# Side-chain changes in a minibinder against a SpoIIAA-like protein

The target is a SpoIIAA-like protein from Propionivibrio, and the sequence used here may be a single domain of it. Its site is mostly helical, with a nonpolar patch bordered by acidic side chains and an arginine.

Target sequence: MSYEITWESRGVFKKLSGYVSADEYGQSVDVVQTDARFDELRYIIVDATGITGDDFTGEKLDEIACLKHVAHRSNTQCPVAYIVTSGRLARMIMQATLSIRKLMTIAIFPSVEDARHWFLALRHGTAHR

The starting design is a 63-residue helical minibinder: MSKNQRILKFLDFLFEFFDEFDFDEKIRYRLFKRLYKLLNPRYKKEGEKEFEKWKKRRKRRKR

This is the structural model for those sequences.
Amino acid sequence: MSYEITWESRGVFKKLSGYVSADEYGQSVDVVQTDARFDELRYIIVDATGITGDDFTGEKLDEIACLKHVAHRSNTQCPVAYIVTSGRLARMIMQATLSIRKLMTIAIFPSVEDARHWFLALRHGTAHR
Amino acid sequence: MSKNQRILKFLDFLFEFFDEFDFDEKIRYRLFKRLYKLLNPRYKKEGEKEFEKWKKRRKRRKR
């Protein structure tokens, strides 16, 4: 089992671990985006720190990123945080998301804690006291 | 909205994306097939019809 999806009250936490193929990663993206709850999500965390092997390529990740952008047209209030400690994976994710960062709110962090602080900061910036 | 209706909606968005950006034909087909594969069998004919409609519209608008 290469991914585990946890539905939280306002978002999704997706943990990738062990050997993760691009097909399995793409399936995990499909599961979230085709769920009826997707339009009400207000964040997605993709924790890639548990990946020990993969068959990711730039082409495969580019295609998944394109389809992610397409689905997010139905929910424009859902930032995505990738949690990555591997330099190689960070570079691949940055490259694969380059064209869609102008269209979506995406960030990369070394820890889940950093991502959660970021989401809170985004919400406070739009929800004024 | 059902899962299949959501996927068909994403296909419409994908075709708009194809109209906005110049994708290689092989890449367009792969992206279409990826969404198409998520449809239940009884909805796959509708997905095929929408792709053929888009292709016909594109031909009529060519220069």

All structures and outcomes described here are model predictions, and none has been tested by experiment. Each step changes the current lead and is judged against it.

At the outset, the binder's first helix runs from target Thr34 and Asp39 across Val70 to Arg73. Its second helix covers target Leu67 and reaches the acidic Asp30, Glu59 and Glu63.

## The nonpolar patch and the first helix

The first step combines L14D and R34Y and is computed to be strongly unfavorable. Binder Leu14 originally rests on target Leu67 and Val70, and binder Arg34 also lies against Leu67, but the variant has no reliable bound position. Burying a carboxylate among nonpolar side chains is a plausible cause, although the effects of the paired changes cannot be separated.

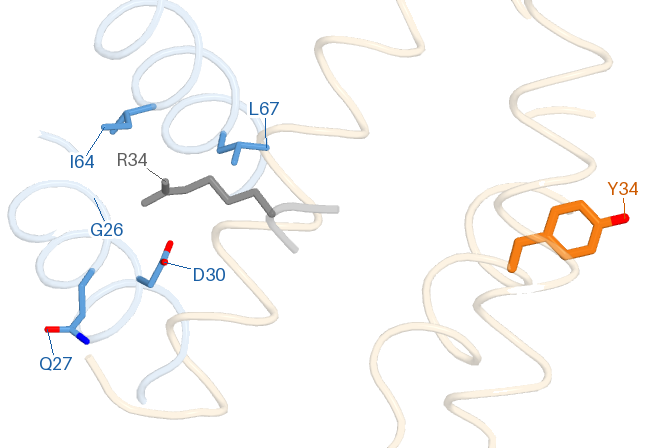
R34Y is overlaid on the earlier pose, with the old side chain in gray, the new one in orange, and target residues including Asp30, Ile64 and Leu67 in blue. In every panel, a dashed line is a polar contact in that particular model; the text follows the consensus of the predictions, so the two can differ.

F10Y, also made on the starting design, is computed to be favorable and becomes the current lead. The tyrosine keeps the ring's contacts with target Gln33 and Ala71 and adds a hydrogen bond to the Gln33 backbone. A hydroxyl that finds a partner without disrupting the ring's packing probably explains the gain, which comes despite the loss of a backbone hydrogen bond between binder Phe13 and target Arg73.

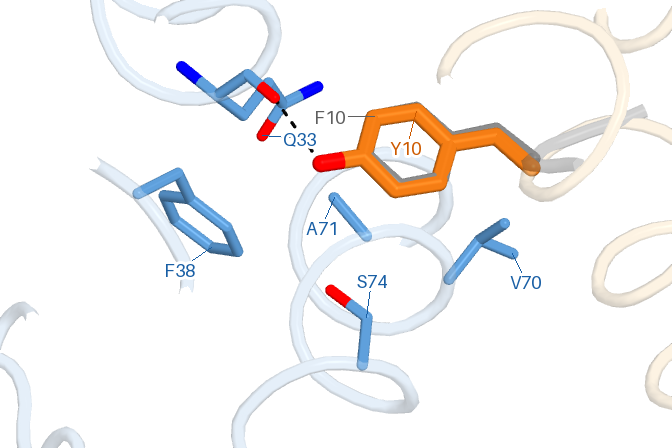
F10Y is shown among target Gln33, Phe38, Val70, Ala71 and Ser74.

For K9Y, the computed effect is strongly unfavorable. Binder Lys9 only grazes target Asp39 and Ser74, and the tyrosine retains just the light contact with Ser74. Farther along the helix, target Arg73 loses its packing with binder Phe17 and its salt bridge with binder Glu20. These losses, or the removal of a positive charge near Asp39, may matter, since the local contacts seem too slight to explain so large an effect.

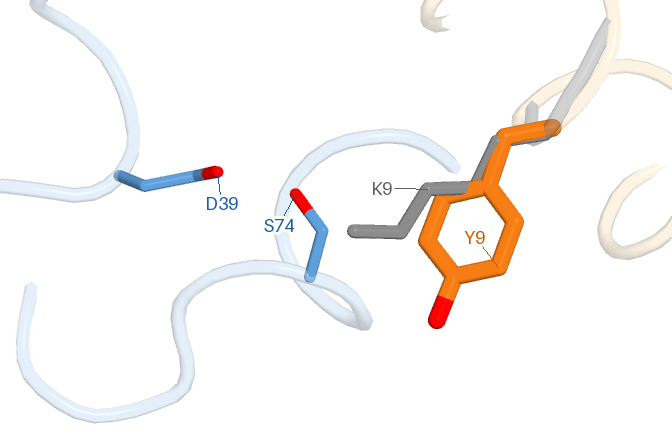
K9Y is shown beside target Asp39 and Ser74.

Pairing I7K with E20D is predicted to be highly unfavorable. In the current lead, binder Ile7 brushes target Thr34 and binder Glu20 pairs with target Arg73, whereas the variant cannot be placed with confidence. Aspartate keeps the charge but may be too short for that salt bridge, and lysine puts a charge in place of a nonpolar group. Either could contribute.

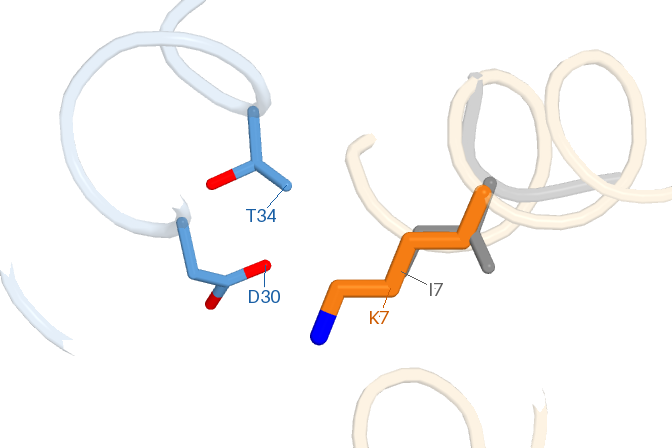
I7K appears with target Asp30 and Thr34.

## The surface around target Cys66

The step combining F23A and L31H is computed to be unfavorable by a wide margin. Alanine gives up the contact that binder Phe23 makes from its loop to target Cys66. Histidine keeps the contacts of binder Leu31 with target Glu63 and Cys66 but no longer meets Leu67.

Elsewhere, binder Phe17 comes away from target Val70 and Arg73, and binder Glu20 loses its salt bridge. Binder Arg34 gains a hydrogen bond to the backbone of target Gly26 and a salt bridge with Asp30, but these polar gains apparently do not make up for the lost packing.

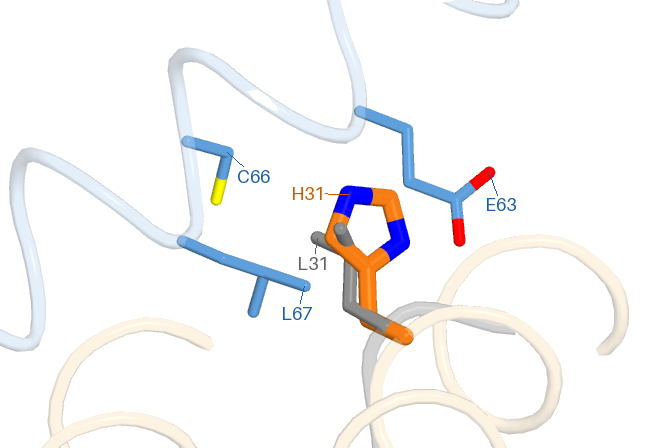
L31H is shown against target Glu63, Cys66 and Leu67.

I7S together with L31F gives a strongly unfavorable prediction. Beforehand, binder Leu31 fits against target Glu63, Cys66 and Leu67, and binder Ile7 lightly meets target Thr34. Afterward, no dependable complex is modelled. Phenylalanine is nonpolar like leucine, so its larger, rigid shape may be the difficulty, though serine's small size and weaker helix preference could also count.

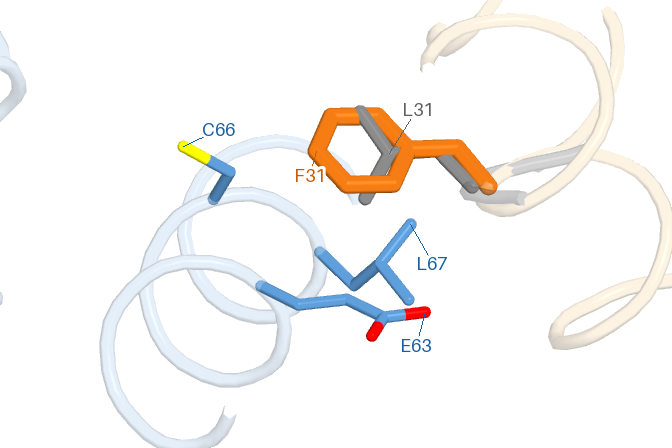
L31F is drawn with target Glu63, Cys66 and Leu67.

## The charged borders of the patch

K9I with F13L is computed to be unfavorable. Isoleucine loses the marginal contacts of binder Lys9 with target Asp39 and Ser74. Where binder Phe13 lies against target Arg73 and Ser74, leucine only skims Val70 and Arg73. Binder Leu14 gains contact with target Leu67, but this may not offset the missing ring or the missing charge.

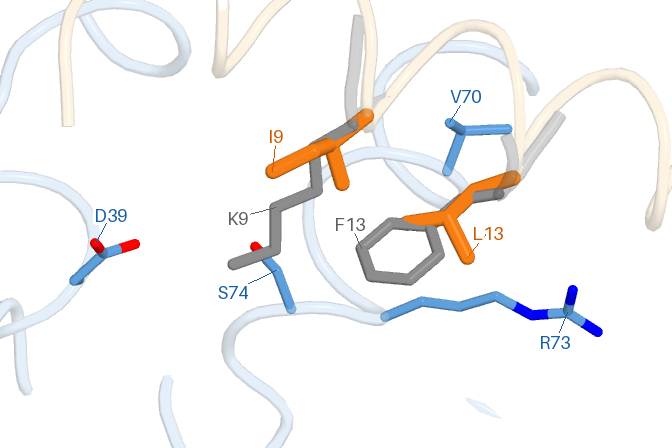
F13L and K9I are shown with target Asp39, Val70, Arg73 and Ser74.

The prediction for Y10H plus L38K is unfavorable. Histidine still sits on target Gln33 and Ala71 but lacks the tyrosine's hydrogen bond to the Gln33 backbone. Binder Lys38 keeps the leucine's packing on target Asp30 and adds a salt bridge to it, while binder Lys9 pairs with target Asp39. One reading is that these ion pairs, which compete with water, are worth less than the well-placed tyrosine.

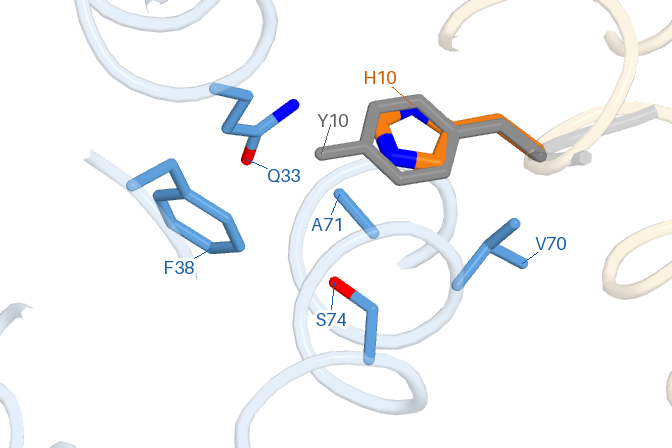
Y10H appears among target Gln33, Phe38, Val70, Ala71 and Ser74.

Introducing I27K and R34F is computed to be favorable, and both changes join F10Y in the current lead. Binder Ile27 has no lasting contact with the target, whereas lysine there forms a salt bridge with target Asp62. Binder Phe34 lies on target Leu67 as the arginine did, now offering it a wholly nonpolar partner. Both suit their surroundings chemically, and the step does not show which supplies the gain.

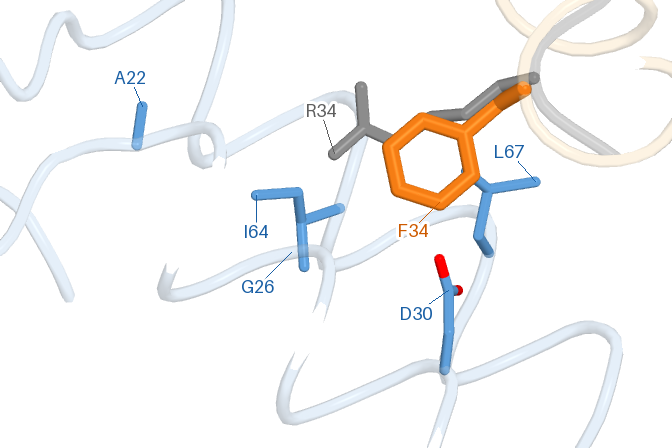
R34F is shown near target Ala22, Gly26, Asp30, Ile64 and Leu67.

## Around target Val70 and its helical neighbors

On its own, F13W is computed to be unfavorable. Tryptophan touches target Val70, Arg73 and Ser74 just as phenylalanine does. However, binder Glu20 loses its salt bridge with target Arg73, and binder Phe21 loses its contact with target Leu103. The bulkier ring may shift the neighboring interface without finding any new partner.

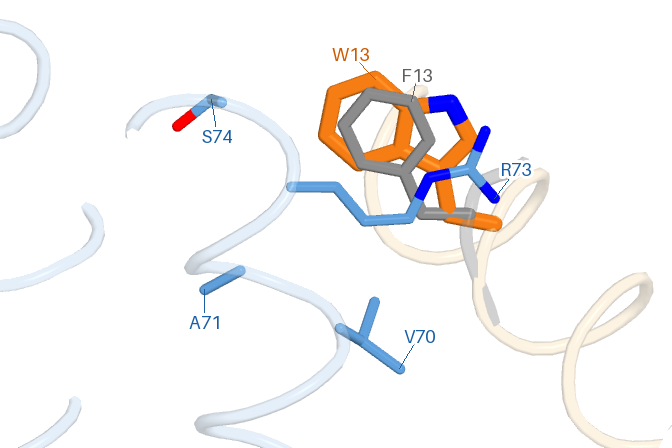
F13W is shown against target Val70, Ala71, Arg73 and Ser74.

The single change L14A has a strongly unfavorable computed effect. Binder Leu14 rests on target Val70 in the current lead, and with alanine the binder's placement becomes uncertain. Together with the earlier aspartate variant, this suggests that the position needs nonpolar bulk, whether to cover the target or to support the binder's own fold.

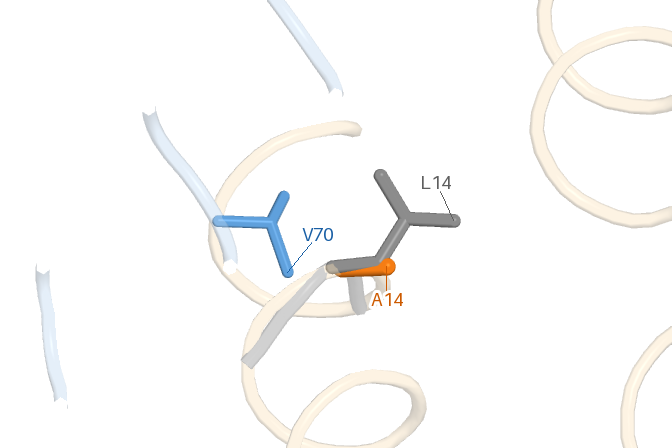
L14A is drawn beside target Val70.

K9R combined with D19T is predicted to be very unfavorable. Binder Lys9 has only a glancing contact with target Ser74, and binder Asp19 has no persistent target partner, yet the variant yields no trustworthy bound arrangement. The contacts do not explain this result, and arginine even preserves the lysine's charge.

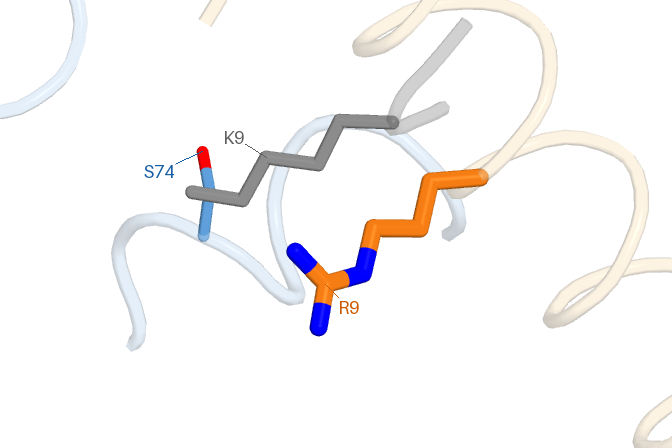
K9R is superimposed on the earlier pose next to target Ser74.

With F23I, the computed outcome is strongly unfavorable. The ring of binder Phe23 covers target Cys66, while the isoleucine variant has no well-defined position on the target. Nonpolar character alone therefore seems insufficient. Isoleucine, like the alanine tried earlier, lacks the ring's reach and flat face, and its branching near the backbone may also alter the loop.

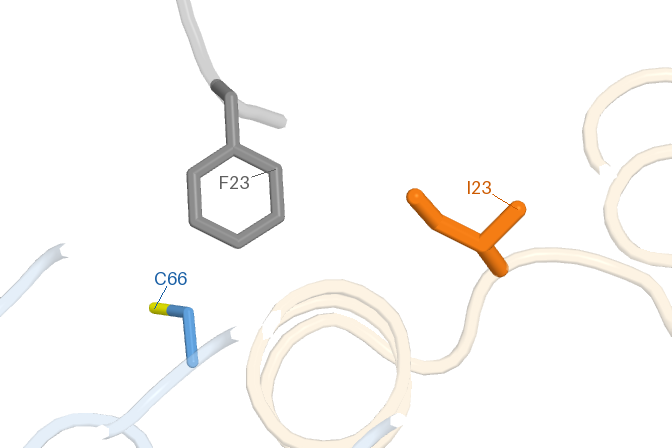
F23I is overlaid on the earlier pose beside target Cys66.

A step that joins F13W to R58W comes out unfavorable in the computation. Binder position 58, in the third helix, makes no sustained target contact as either residue. Binder Trp13 again keeps the contacts with target Val70, Arg73 and Ser74, while binder Glu20 and Phe21 again part from target Arg73 and Leu103, respectively. The match with F13W alone suggests that position 13 drives the result.

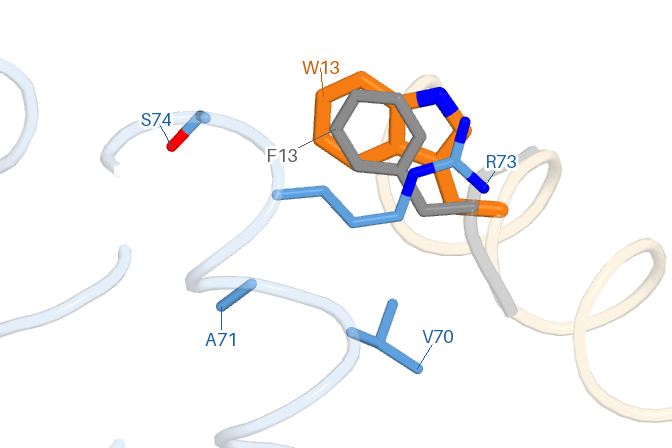
F13W appears with target Val70, Ala71, Arg73 and Ser74.

## The edge at target Gln33 and Thr34

Y10V with F34Y is computed to be highly unfavorable. In the current lead, binder Tyr10 packs against target Gln33 and Ala71 and bonds to the Gln33 backbone, and binder Phe34 covers target Leu67. The variant cannot be reliably positioned. Valine offers neither the ring nor the hydroxyl, and tyrosine at position 34 brings a polar group toward a nonpolar surface, so both changes may carry a cost.

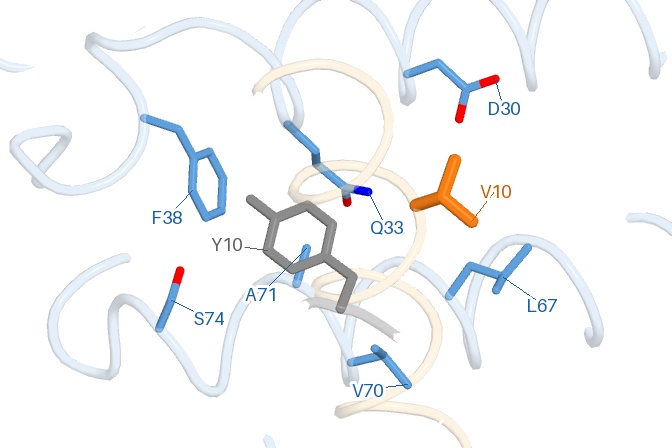
Y10V is laid over the earlier pose among target residues including Gln33, Phe38, Val70 and Ala71.

The pair I7V and R63Q is computed to be about neutral, and the current lead is retained. Valine reduces the packing of binder Ile7 on target Thr34 to a light touch. Binder position 63, at the chain's end, has no steady target partner before or after. A slightly smaller nonpolar residue thus appears tolerable at position 7.

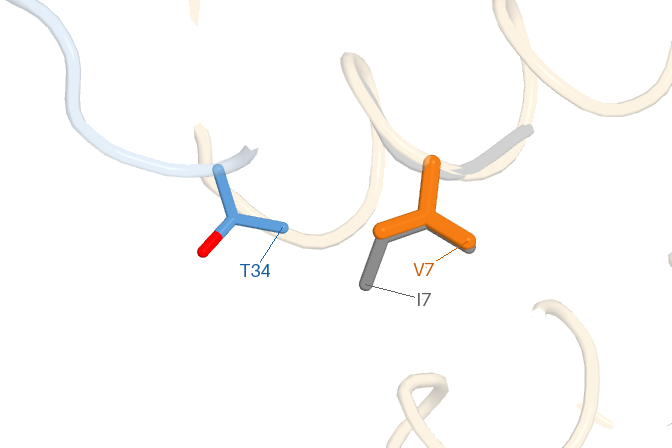
I7V is shown next to target Thr34.

Combining R6G with F13W produces a strongly unfavorable prediction. Binder Arg6 lies along target Thr34 and forms a salt bridge with Asp39, and binder Phe13 covers target Val70, Arg73 and Ser74. No convincing complex emerges for the variant. Because F13W alone costs less, R6G probably adds to the damage, as glycine both removes the side chain and tends to destabilize helices.

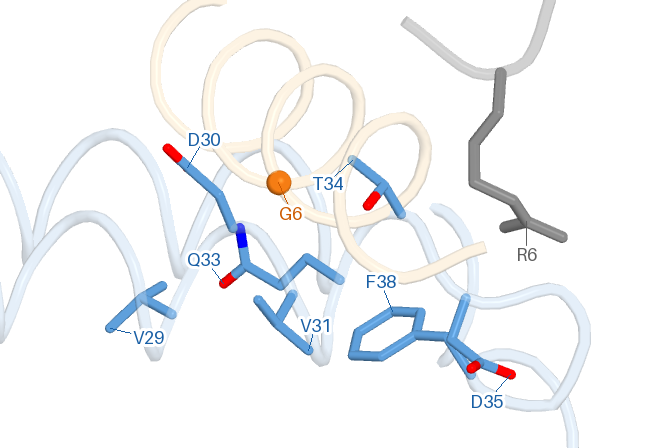
R6G is superimposed on the earlier pose near target residues including Gln33, Thr34, Asp35 and Phe38.

## The interface as a whole

The best design overall carries F10Y, I27K and R34F. It is computed to be far more favorable than the start, and its interface is predicted with confidence.

Final sequence: MSKNQRILKYLDFLFEFFDEFDFDEKKRYRLFKFLYKLLNPRYKKEGEKEFEKWKKRRKRRKR

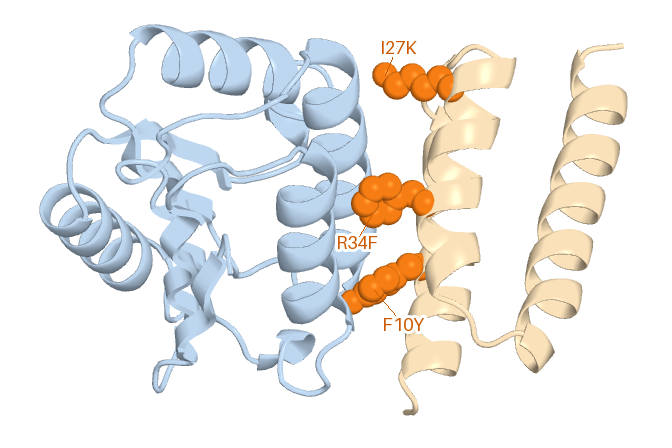
The whole final complex is shown with the target in pale blue, the binder in pale orange, and the side chains changed by F10Y, I27K and R34F as orange spheres.

The predictions favor a binder that covers target Cys66, Leu67 and Val70 with closely fitted nonpolar side chains: leucine at binder positions 14, 31 and 35, and phenylalanine at 13, 17, 23 and 34. Beside this core, they favor tyrosine at position 10, which packs with its ring and hydrogen bonds to the backbone of target Gln33.

Around the edge, the favored design matches the target's charges. Binder Arg6 meets target Asp39, binder Lys27 meets target Asp62, binder Arg30 meets target Glu59 and Glu63, and binder Glu16 and Glu20 meet target Arg73. Binder Lys27 and Phe34 are supported only as a pair, and several other positions, including 16, 17, 30 and 35, rest on modelled contacts alone.

Single changes argue against shrinking binder Leu14 to alanine, enlarging Phe13 to tryptophan, or exchanging Phe23 for isoleucine. Binder Lys9 is also best kept, since every variant replacing it is unfavorable despite its sparse contacts. With less certainty, paired changes argue for retaining binder Arg6, Glu20 and Leu31. Overall, the predictions favor added polar contacts when the nonpolar packing and the hydrogen bond from binder Tyr10 stay intact.